Tuning an antibody Fv against a FkbM family methyltransferase

The starting design is an antibody Fv that sits across a helix and a strand of a FkbM family methyltransferase from Caballeronia novacaledonica, mainly through CDR-H1, CDR-H2 and CDR-L3.

Target sequence: MISIDSLALERVDFIKIDVEGMEMDVLKGAAETLKRCAPVLLVETLKSDANAIRTFLAGVGYADFYAVNPNMIAIGERDPVRKNVVKRENAVHIV

Starting design: VH: EVQLVESGGGLIQPGGSLRLSCAASGLTISDNFMSWVRQAPGKGLEWVSVIVDTGVTFYADSVKGRFTISRDNSKNTLYLQMNSLRAEDTAVYYCARHNNGLDSWGQGTLVTVSS VL: DIQMTQSPSSLSASVGDRVTITCQASQDIDKPLNWYQQKPGKAPKLLIYDASKLHTGVPSRFSGSGSGTDFTFTISSLQPEDIATYYCQQNLNIRYTFGQGTRLEIK

The two are predicted to dock like this:
Amino acid sequence: MISIDSLALERVDFIKIDVEGMEMDVLKGAAETLKRCAPVLLVETLKSDANAIRTFLAGVGYADFYAVNPNMIAIGERDPVRKNVVKRENAVHIV
Amino acid sequence: EVQLVESGGGLIQPGGSLRLSCAASGLTISDNFMSWVRQAPGKGLEWVSVIVDTGVTFYADSVKGRFTISRDNSKNTLYLQMNSLRAEDTAVYYCARHNNGLDSWGQGTLVTVSS
Amino acid sequence: DIQMTQSPSSLSASVGDRVTITCQASQDIDKPLNWYQQKPGKAPKLLIYDASKLHTGVPSRFSGSGSGTDFTFTISSLQPEDIATYYCQQNLNIRYTFGQGTRLEIK
């Protein structure tokens, strides 16, 4: 397994993480990409410590979190995609 | 034992500036999420700002652009620089450590903004 | 922003009573919901974090429950020293918000 940071990607807009409890390890390996690109994250937290993940993500600049069981959506502060997040009928939509 | 001691409150005119300090012992400011929370007389609690362990800062919309949270790691001290003060900023200001909730609080320092 | 609404705003109860305070979030926050006690003239104290976990040193008569949008704080047998204002607080987003508070008095 190689880290996301090791790929030196110029631009990342979205990352989905569903790795059976290794979500924090993946996020740590992406820390510089997260700071620079602030991709929208979809993270399965069923087998992970959601509080620890939010704490880590705040440390790299994420401010807005949505609980969409069993997933968490994290959006960077002032990301334009926030305008497309719609709360409707007890659900959150990204359009 | 964690102790947080705020200082720097006082009476100031609208438009003025004031810097609050929070001296910490029993914890290291730079290893923790540190917040300012205020309480207007007779009112509820309002979160103001946080500096996280990595140094990233966040602010309540009501103070963004006017207040700056910072820290001096060599003095183990948290600061809140408050500029362009308004009457509605009148409150007791608490510093607090966030760790599964705000689990350590100082005693507070009163800021009064009045002509 | 996530709005937190407490009920009731105030209540009076007798020593030994079971007291219940509720807190409703404007959106699903899952579990990160904290409860604080503030006695007159003092700083708040954390009682409960993550909806139901008791902070170190807090008496077992205090408890919390709930997830999602609806949360409950309970004092199982009210004591005279429990006169205080109680606040809930969401901790999902970095811009945490408090409920308006519930003032508890002893009859």
């Amino acid at each position: 397994m190689i880290s996301i940071d090791s790929l030196a990607l110029e631009r990342v807009d979205f990352i989905k993480i569903d790795v059976e409890g290794m979500e924090m390890d993946v996020l740590k390996g992406a820390a510089e990409t997260l700071k620079r690109c602030a991709p929208v994250l979809l993270v399965e937290t069923l087998k992970s410590d959601a509080n620890a993940i939010r704490t880590f993500l705040a440390g790299v600049g994420y401010a807005d979190f949505y609980a969409v069981n069993p997933n968490m959506i994290a959006i960077g502060e002032r990301d334009p995609v926030r305008k497309n997040v719609v709360k409707r009928e007890n659900a959150v939509h990204i359009v | 034992e964690v102790q947080l001691v705020e200082s720097g409150g006082g009476l100031i005119q609208p438009g003025g500036s004031l810097r609050l300090s929070c001296a910490a012992s029993g914890l290291t400011i730079s290893d923790n999420f540190m917040s300012w929370v205020r309480q207007a007389p007779g009112k509820g609690l309002e979160w103001v700002s946080v500096i996280v362990d990595t140094g990233v800062t966040f602010y309540a919309d009501s103070v963004k652009g006017r207040f700056t949270i910072s820290r001096d790691n060599s003095k183990n001290t948290l600061y809140l620089q408050m500029n362009s003060l308004r009457a509605e900023d009148t409150a007791v200001y608490y510093c607090a450590r966030h760790n599964n909730g705000l689990d350590s609080w100082g005693q507070g320092t009163l800021v009064t903004v009045s002509s | 922003d996530i709005q937190m609404t407490q009920s009731p705003s105030s209540l009076s109860a007798s020593v030994g009573d079971r007291v219940t305070i509720t807190c409703q979030a404007s959106q699903d926050i899952d579990k990160p919901l904290n409860w604080y006690q503030q006695k007159p003239g003092k700083a708040p104290k954390l009682l409960i974090y993550d909806a139901s976990k008791l902070h170190t040193g807090v008496p077992s008569r205090f408890s919390g429950s709930g997830s999602g949008t609806d949360f409950t704080f309970t004092i199982s047998s009210l004591q005279p020293e429990d006169i205080a204002t109680y606040y809930c607080q969401q901790n999902l987003n970095i811009r945490y918000t408090f409920g308006q508070g519930t003032r508890l008095e002893i009859k």

Numbering is sequential along each chain. Binder residues are marked VH or VL; unmarked residues belong to the target. All structures and outcomes here are computed predictions, untested by experiment.

Step 1. Does VL N93I disrupt association with the target?

Result: Yes, predicted association weakens. This CDR-L3 asparagine hydrogen-bonds to the F65 backbone. Isoleucine rests against D64 and F65 but cannot supply that bond, apparently a poor trade.

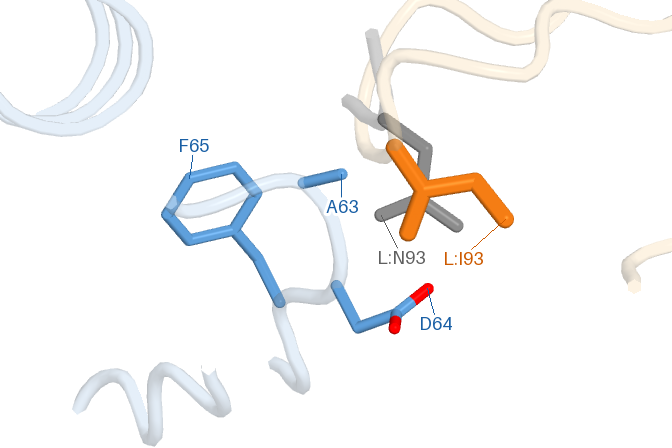
VL N93I near A63, D64 and F65, with the old side chain gray, the new one orange and target residues blue. In every panel, a dashed line is a polar contact in that particular model; the text counts only contacts that most of the models share.

Step 2. How do VH T54V and VL L92Y together change binding?

Result: They sharply erode predicted binding. VH T54, in CDR-H2, hydrogen-bonds to the G59 backbone, while VL L92, in CDR-L3, lies against R54 and F65. The variant cannot be placed reliably, and neither swap can be blamed alone.

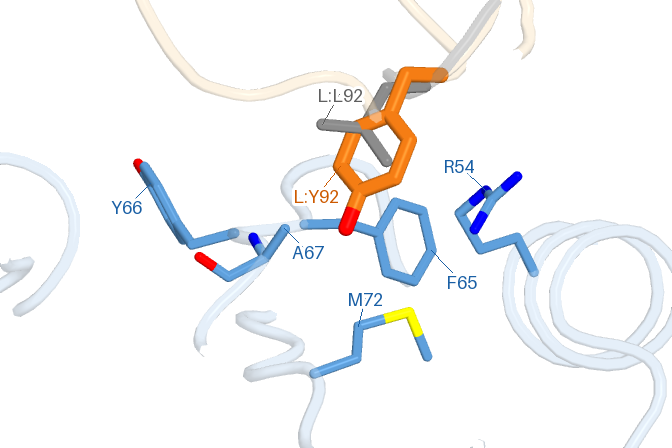
VL L92Y near R54, F65, Y66 and A67.

Step 3. Which should bind more tightly, the VH T54N variant or the starting design?

Result: The starting design, by a wide predicted margin. The variant has no dependable binding position. Asparagine can also hydrogen-bond, so threonine's shape and reach beside G59 may matter as much as its polarity.

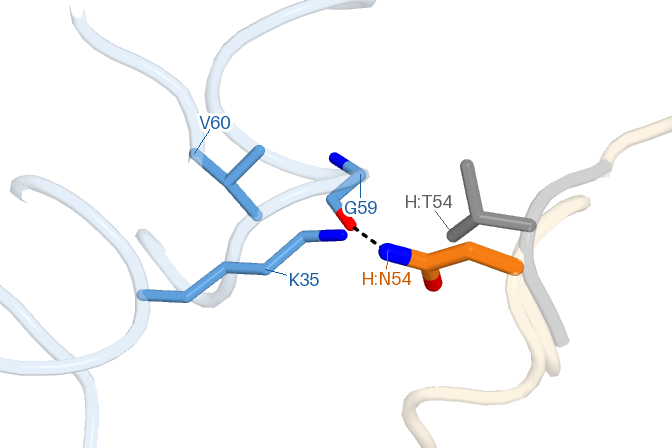
VH T54N near K35, G59 and V60.

Step 4. Can VL I94V go in without costing binding?

Result: Yes, binding is expected to improve, and the swap is carried forward. Both residues touch A63 from CDR-L3 and form a backbone-to-backbone hydrogen bond with it. The contacts do not explain the smaller side chain's advantage.

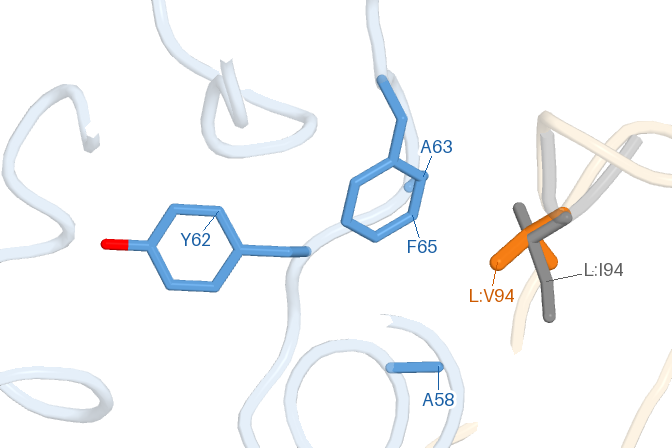
VL I94V near A58, Y62, A63 and F65.

Step 5. What is the effect of VL L92D on binding?

Result: Strongly negative, in the prediction. Leucine covers R54 and F65, whereas the aspartate variant yields no trustworthy complex. Despite the nearby arginine, this patch seems to prefer hydrophobic contact to a short, charged side chain.

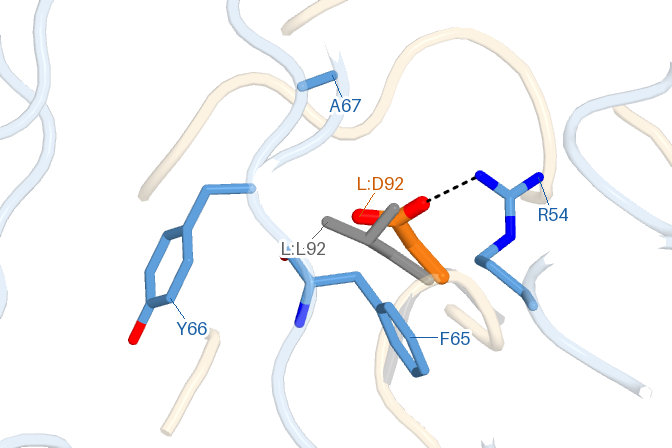
VL L92D near R54, F65, Y66 and A67.

Step 6. Are VH F33L and VL R95L together predicted to strengthen or weaken binding?

Result: They are predicted to weaken it greatly. In CDR-H1, VH F33 leans on helix residues T55 and A58; leucine keeps only T55. In CDR-L3, the VL R95 salt bridge to E77 disappears, as does the VL V94 backbone bond to A63. New packing by VH V52 and VH F58 does not appear to compensate.

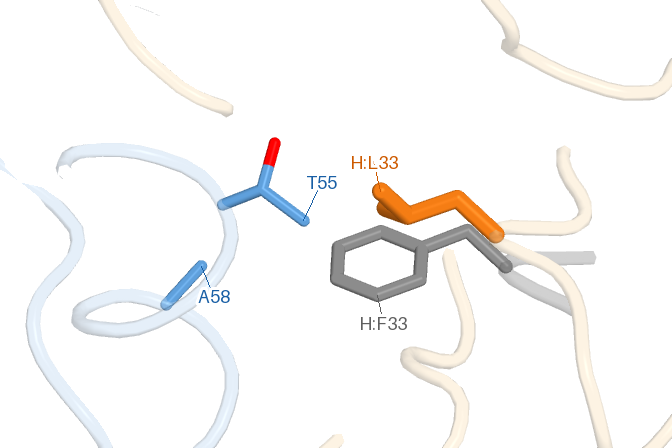
VH F33L near T55 and A58.

Step 7. Do VL N91S and VL L92F together disrupt association?

Result: No, predicted association improves, and both join VL I94V in the best design so far. VL N91 only grazes R54, and serine makes no lasting contact. VL F92 retains R54 and F65 and extends to Y66 and A67. Elsewhere, VL Q27 gains a hydrogen bond to the F65 backbone, VL D28 meets A67, and VL D1 forms a salt bridge with R78. The ring's broader coverage plausibly helps, though neither swap is tested alone.

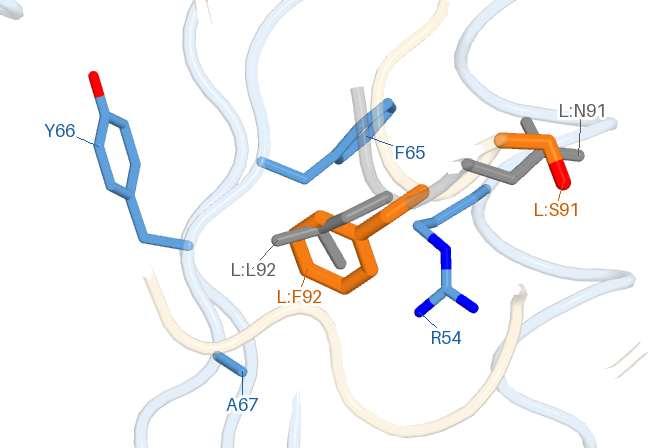
VL L92F and VL N91S near R54, F65, Y66 and A67.

Step 8. How does pairing VH V56N with VL F92L change binding?

Result: It severely erodes predicted binding. VH V56, in CDR-H2, only brushes the target, and asparagine adds a hydrogen bond to the G59 backbone. However, VL L92 gives up Y66 and A67. The VL Q27 backbone bond also goes, along with salt bridges from framework residues VH D61 and VL D1 to R78.

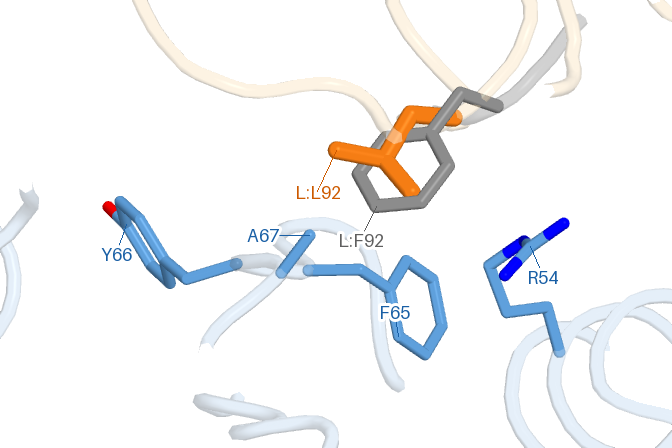
VL F92L near R54, F65, Y66 and A67.

Step 9. Which should bind more tightly, the VH F58I variant or the best design so far?

Result: The prediction favors the best design so far. This CDR-H2 phenylalanine spans G61, Y62, A63 and E77, while isoleucine reaches only A63. The R78 salt bridges also drop out. A flat ring probably covers this surface better than a branched chain.

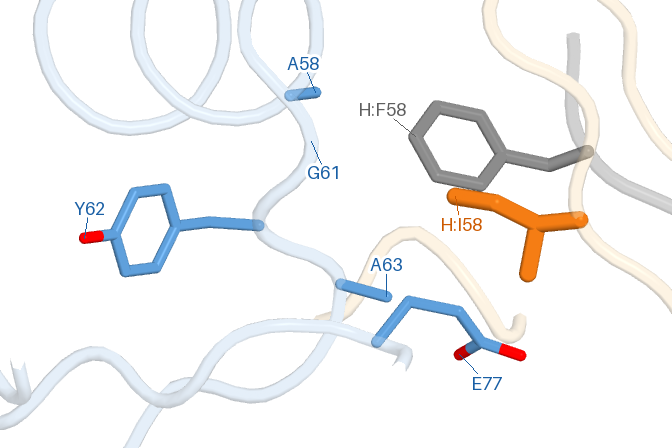
VH F58I near G61, Y62, A63 and E77.

Step 10. Can VL Q27W and VL D30L go in without costing binding?

Result: No, binding is expected to drop. Both CDR-L1 swaps add packing: tryptophan against Y66, V86 and K87, and leucine against A67, where aspartate has no stable partner. But glutamine's bond to the F65 backbone is lost, as are the R78 salt bridges. Extra hydrophobic contact does not guarantee improvement.

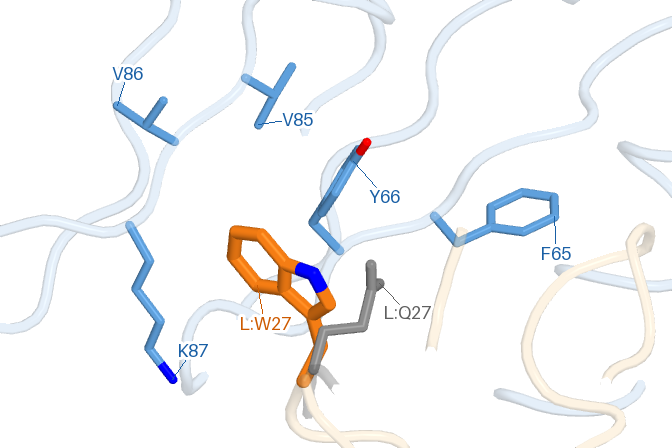
VL Q27W near F65, Y66, V86 and K87.

Step 11. What is the predicted effect of VH N99K on binding?

Result: Neutral. Neither residue engages the target steadily from CDR-H3, and the swap is not kept. The R78 salt bridges vanish here too, suggesting that their loss alone does not explain the earlier setbacks.

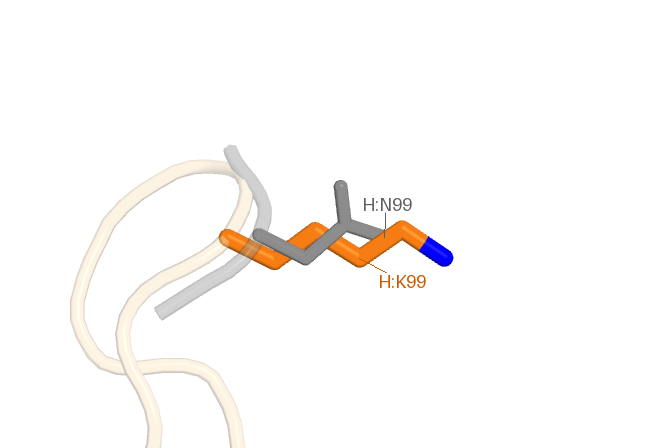
VH N99K, with no target residue close enough to draw.

Step 12. Are VH V52L and VH T54D together predicted to strengthen or weaken binding?

Result: Predicted binding is much weaker. Before these CDR-H2 swaps, VH V52 skims A58 and G59, and VH T54 bonds to the G59 backbone. Afterward, no reliable arrangement emerges. This fits the sensitivity of VH T54 in step 3, although the larger leucine may contribute.

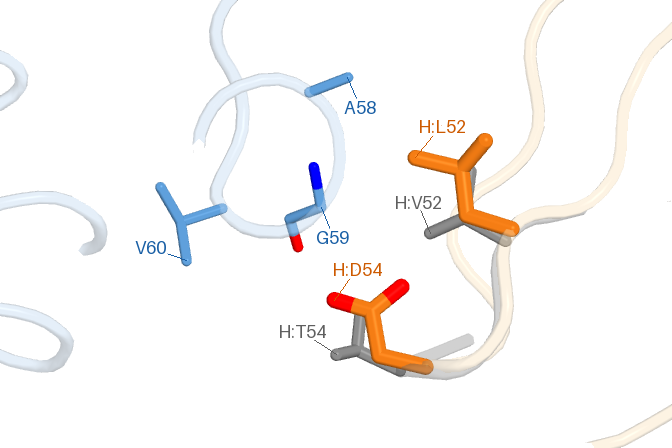
VH T54D and VH V52L near A58, G59 and V60.

Step 13. Do VH F33Y and VL D28E together disrupt association?

Result: Yes, modelled association weakens. Tyrosine keeps T55 and A58 and adds a hydrogen bond to the T55 backbone, while the longer glutamate in CDR-L1 nearly loses A67. The cost could lie in that looser contact or in stripping water from the new hydroxyl.

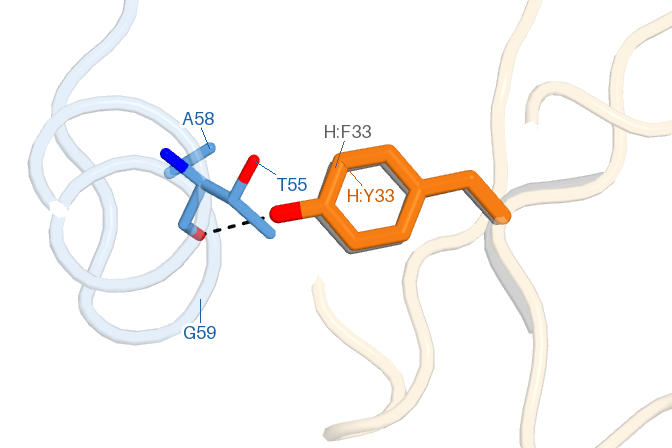
VH F33Y near T55, A58 and G59.

Step 14. How does VL R95G change binding?

Result: It erodes predicted binding. Arginine forms a salt bridge with E77 and lies against R78 despite their like charges. Glycine holds neither, and the framework bridges to R78 lapse. Pairing with E77 seems worth the nearby repulsion.

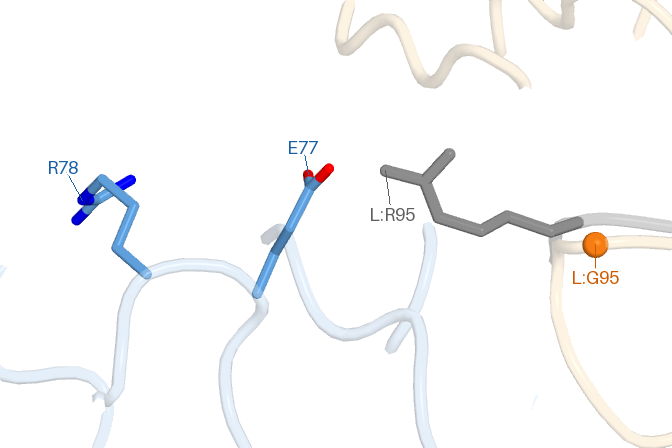
VL R95G near E77 and R78.

Step 15. Which should bind more tightly, the variant with VL F92L and VL N93S or the best design so far?

Result: The best design so far, by a large predicted margin. Leucine again gives up Y66 and A67, and serine bonds to the backbone of A63 instead of F65. The VL Q27 bond and R78 salt bridges go too. The resemblance to step 8 points toward VL F92 without isolating it.

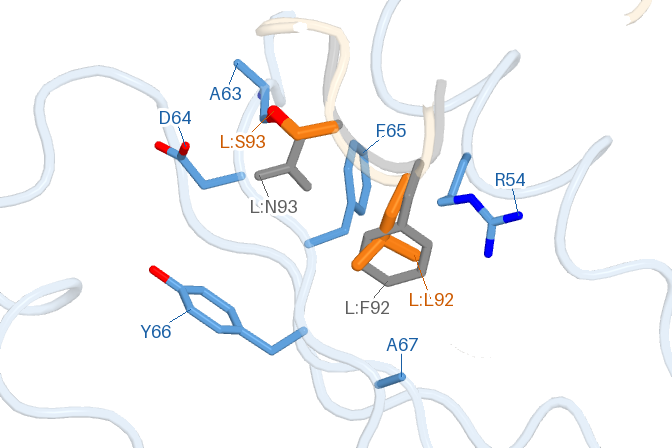
VL F92L and VL N93S near R54, A63, F65, Y66 and A67.

The overall best design comes from step 7 and carries VL N91S, VL L92F and VL I94V. It is predicted to bind far better than the start, with moderate confidence in its modelled interface.

Final design: VH: EVQLVESGGGLIQPGGSLRLSCAASGLTISDNFMSWVRQAPGKGLEWVSVIVDTGVTFYADSVKGRFTISRDNSKNTLYLQMNSLRAEDTAVYYCARHNNGLDSWGQGTLVTVSS VL: DIQMTQSPSSLSASVGDRVTITCQASQDIDKPLNWYQQKPGKAPKLLIYDASKLHTGVPSRFSGSGSGTDFTFTISSLQPEDIATYYCQQSFNVRYTFGQGTRLEIK

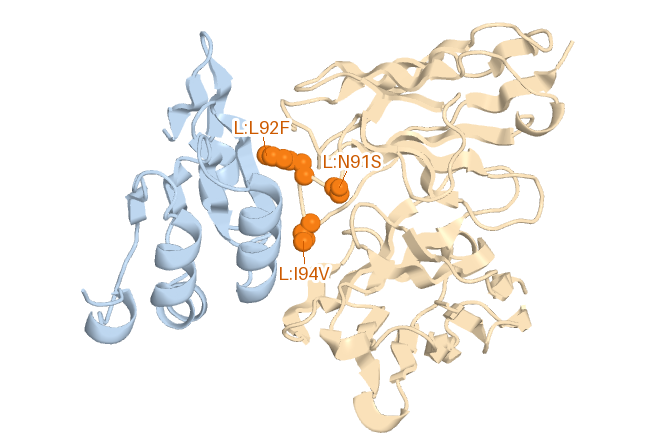
The final complex, with the target pale blue, the binder pale orange and side chains that differ from the start as orange spheres.

For this target, the predictions favor a CDR-L3 that follows the strand from A63 to A67: phenylalanine at VL 92, accompanied by serine at VL 91, asparagine at VL 93 for the F65 backbone, and compact valine at VL 94. They also favor arginine at VL 95 for E77, threonine at VH 54 for G59, and phenylalanine at VH 58. Paired swaps give weaker support for keeping VH F33 and VL Q27. They argue against aspartate at VL 92, replacing the interface rings with smaller aliphatic side chains, and trading hydrogen bonds to the target's backbone for hydrophobic bulk.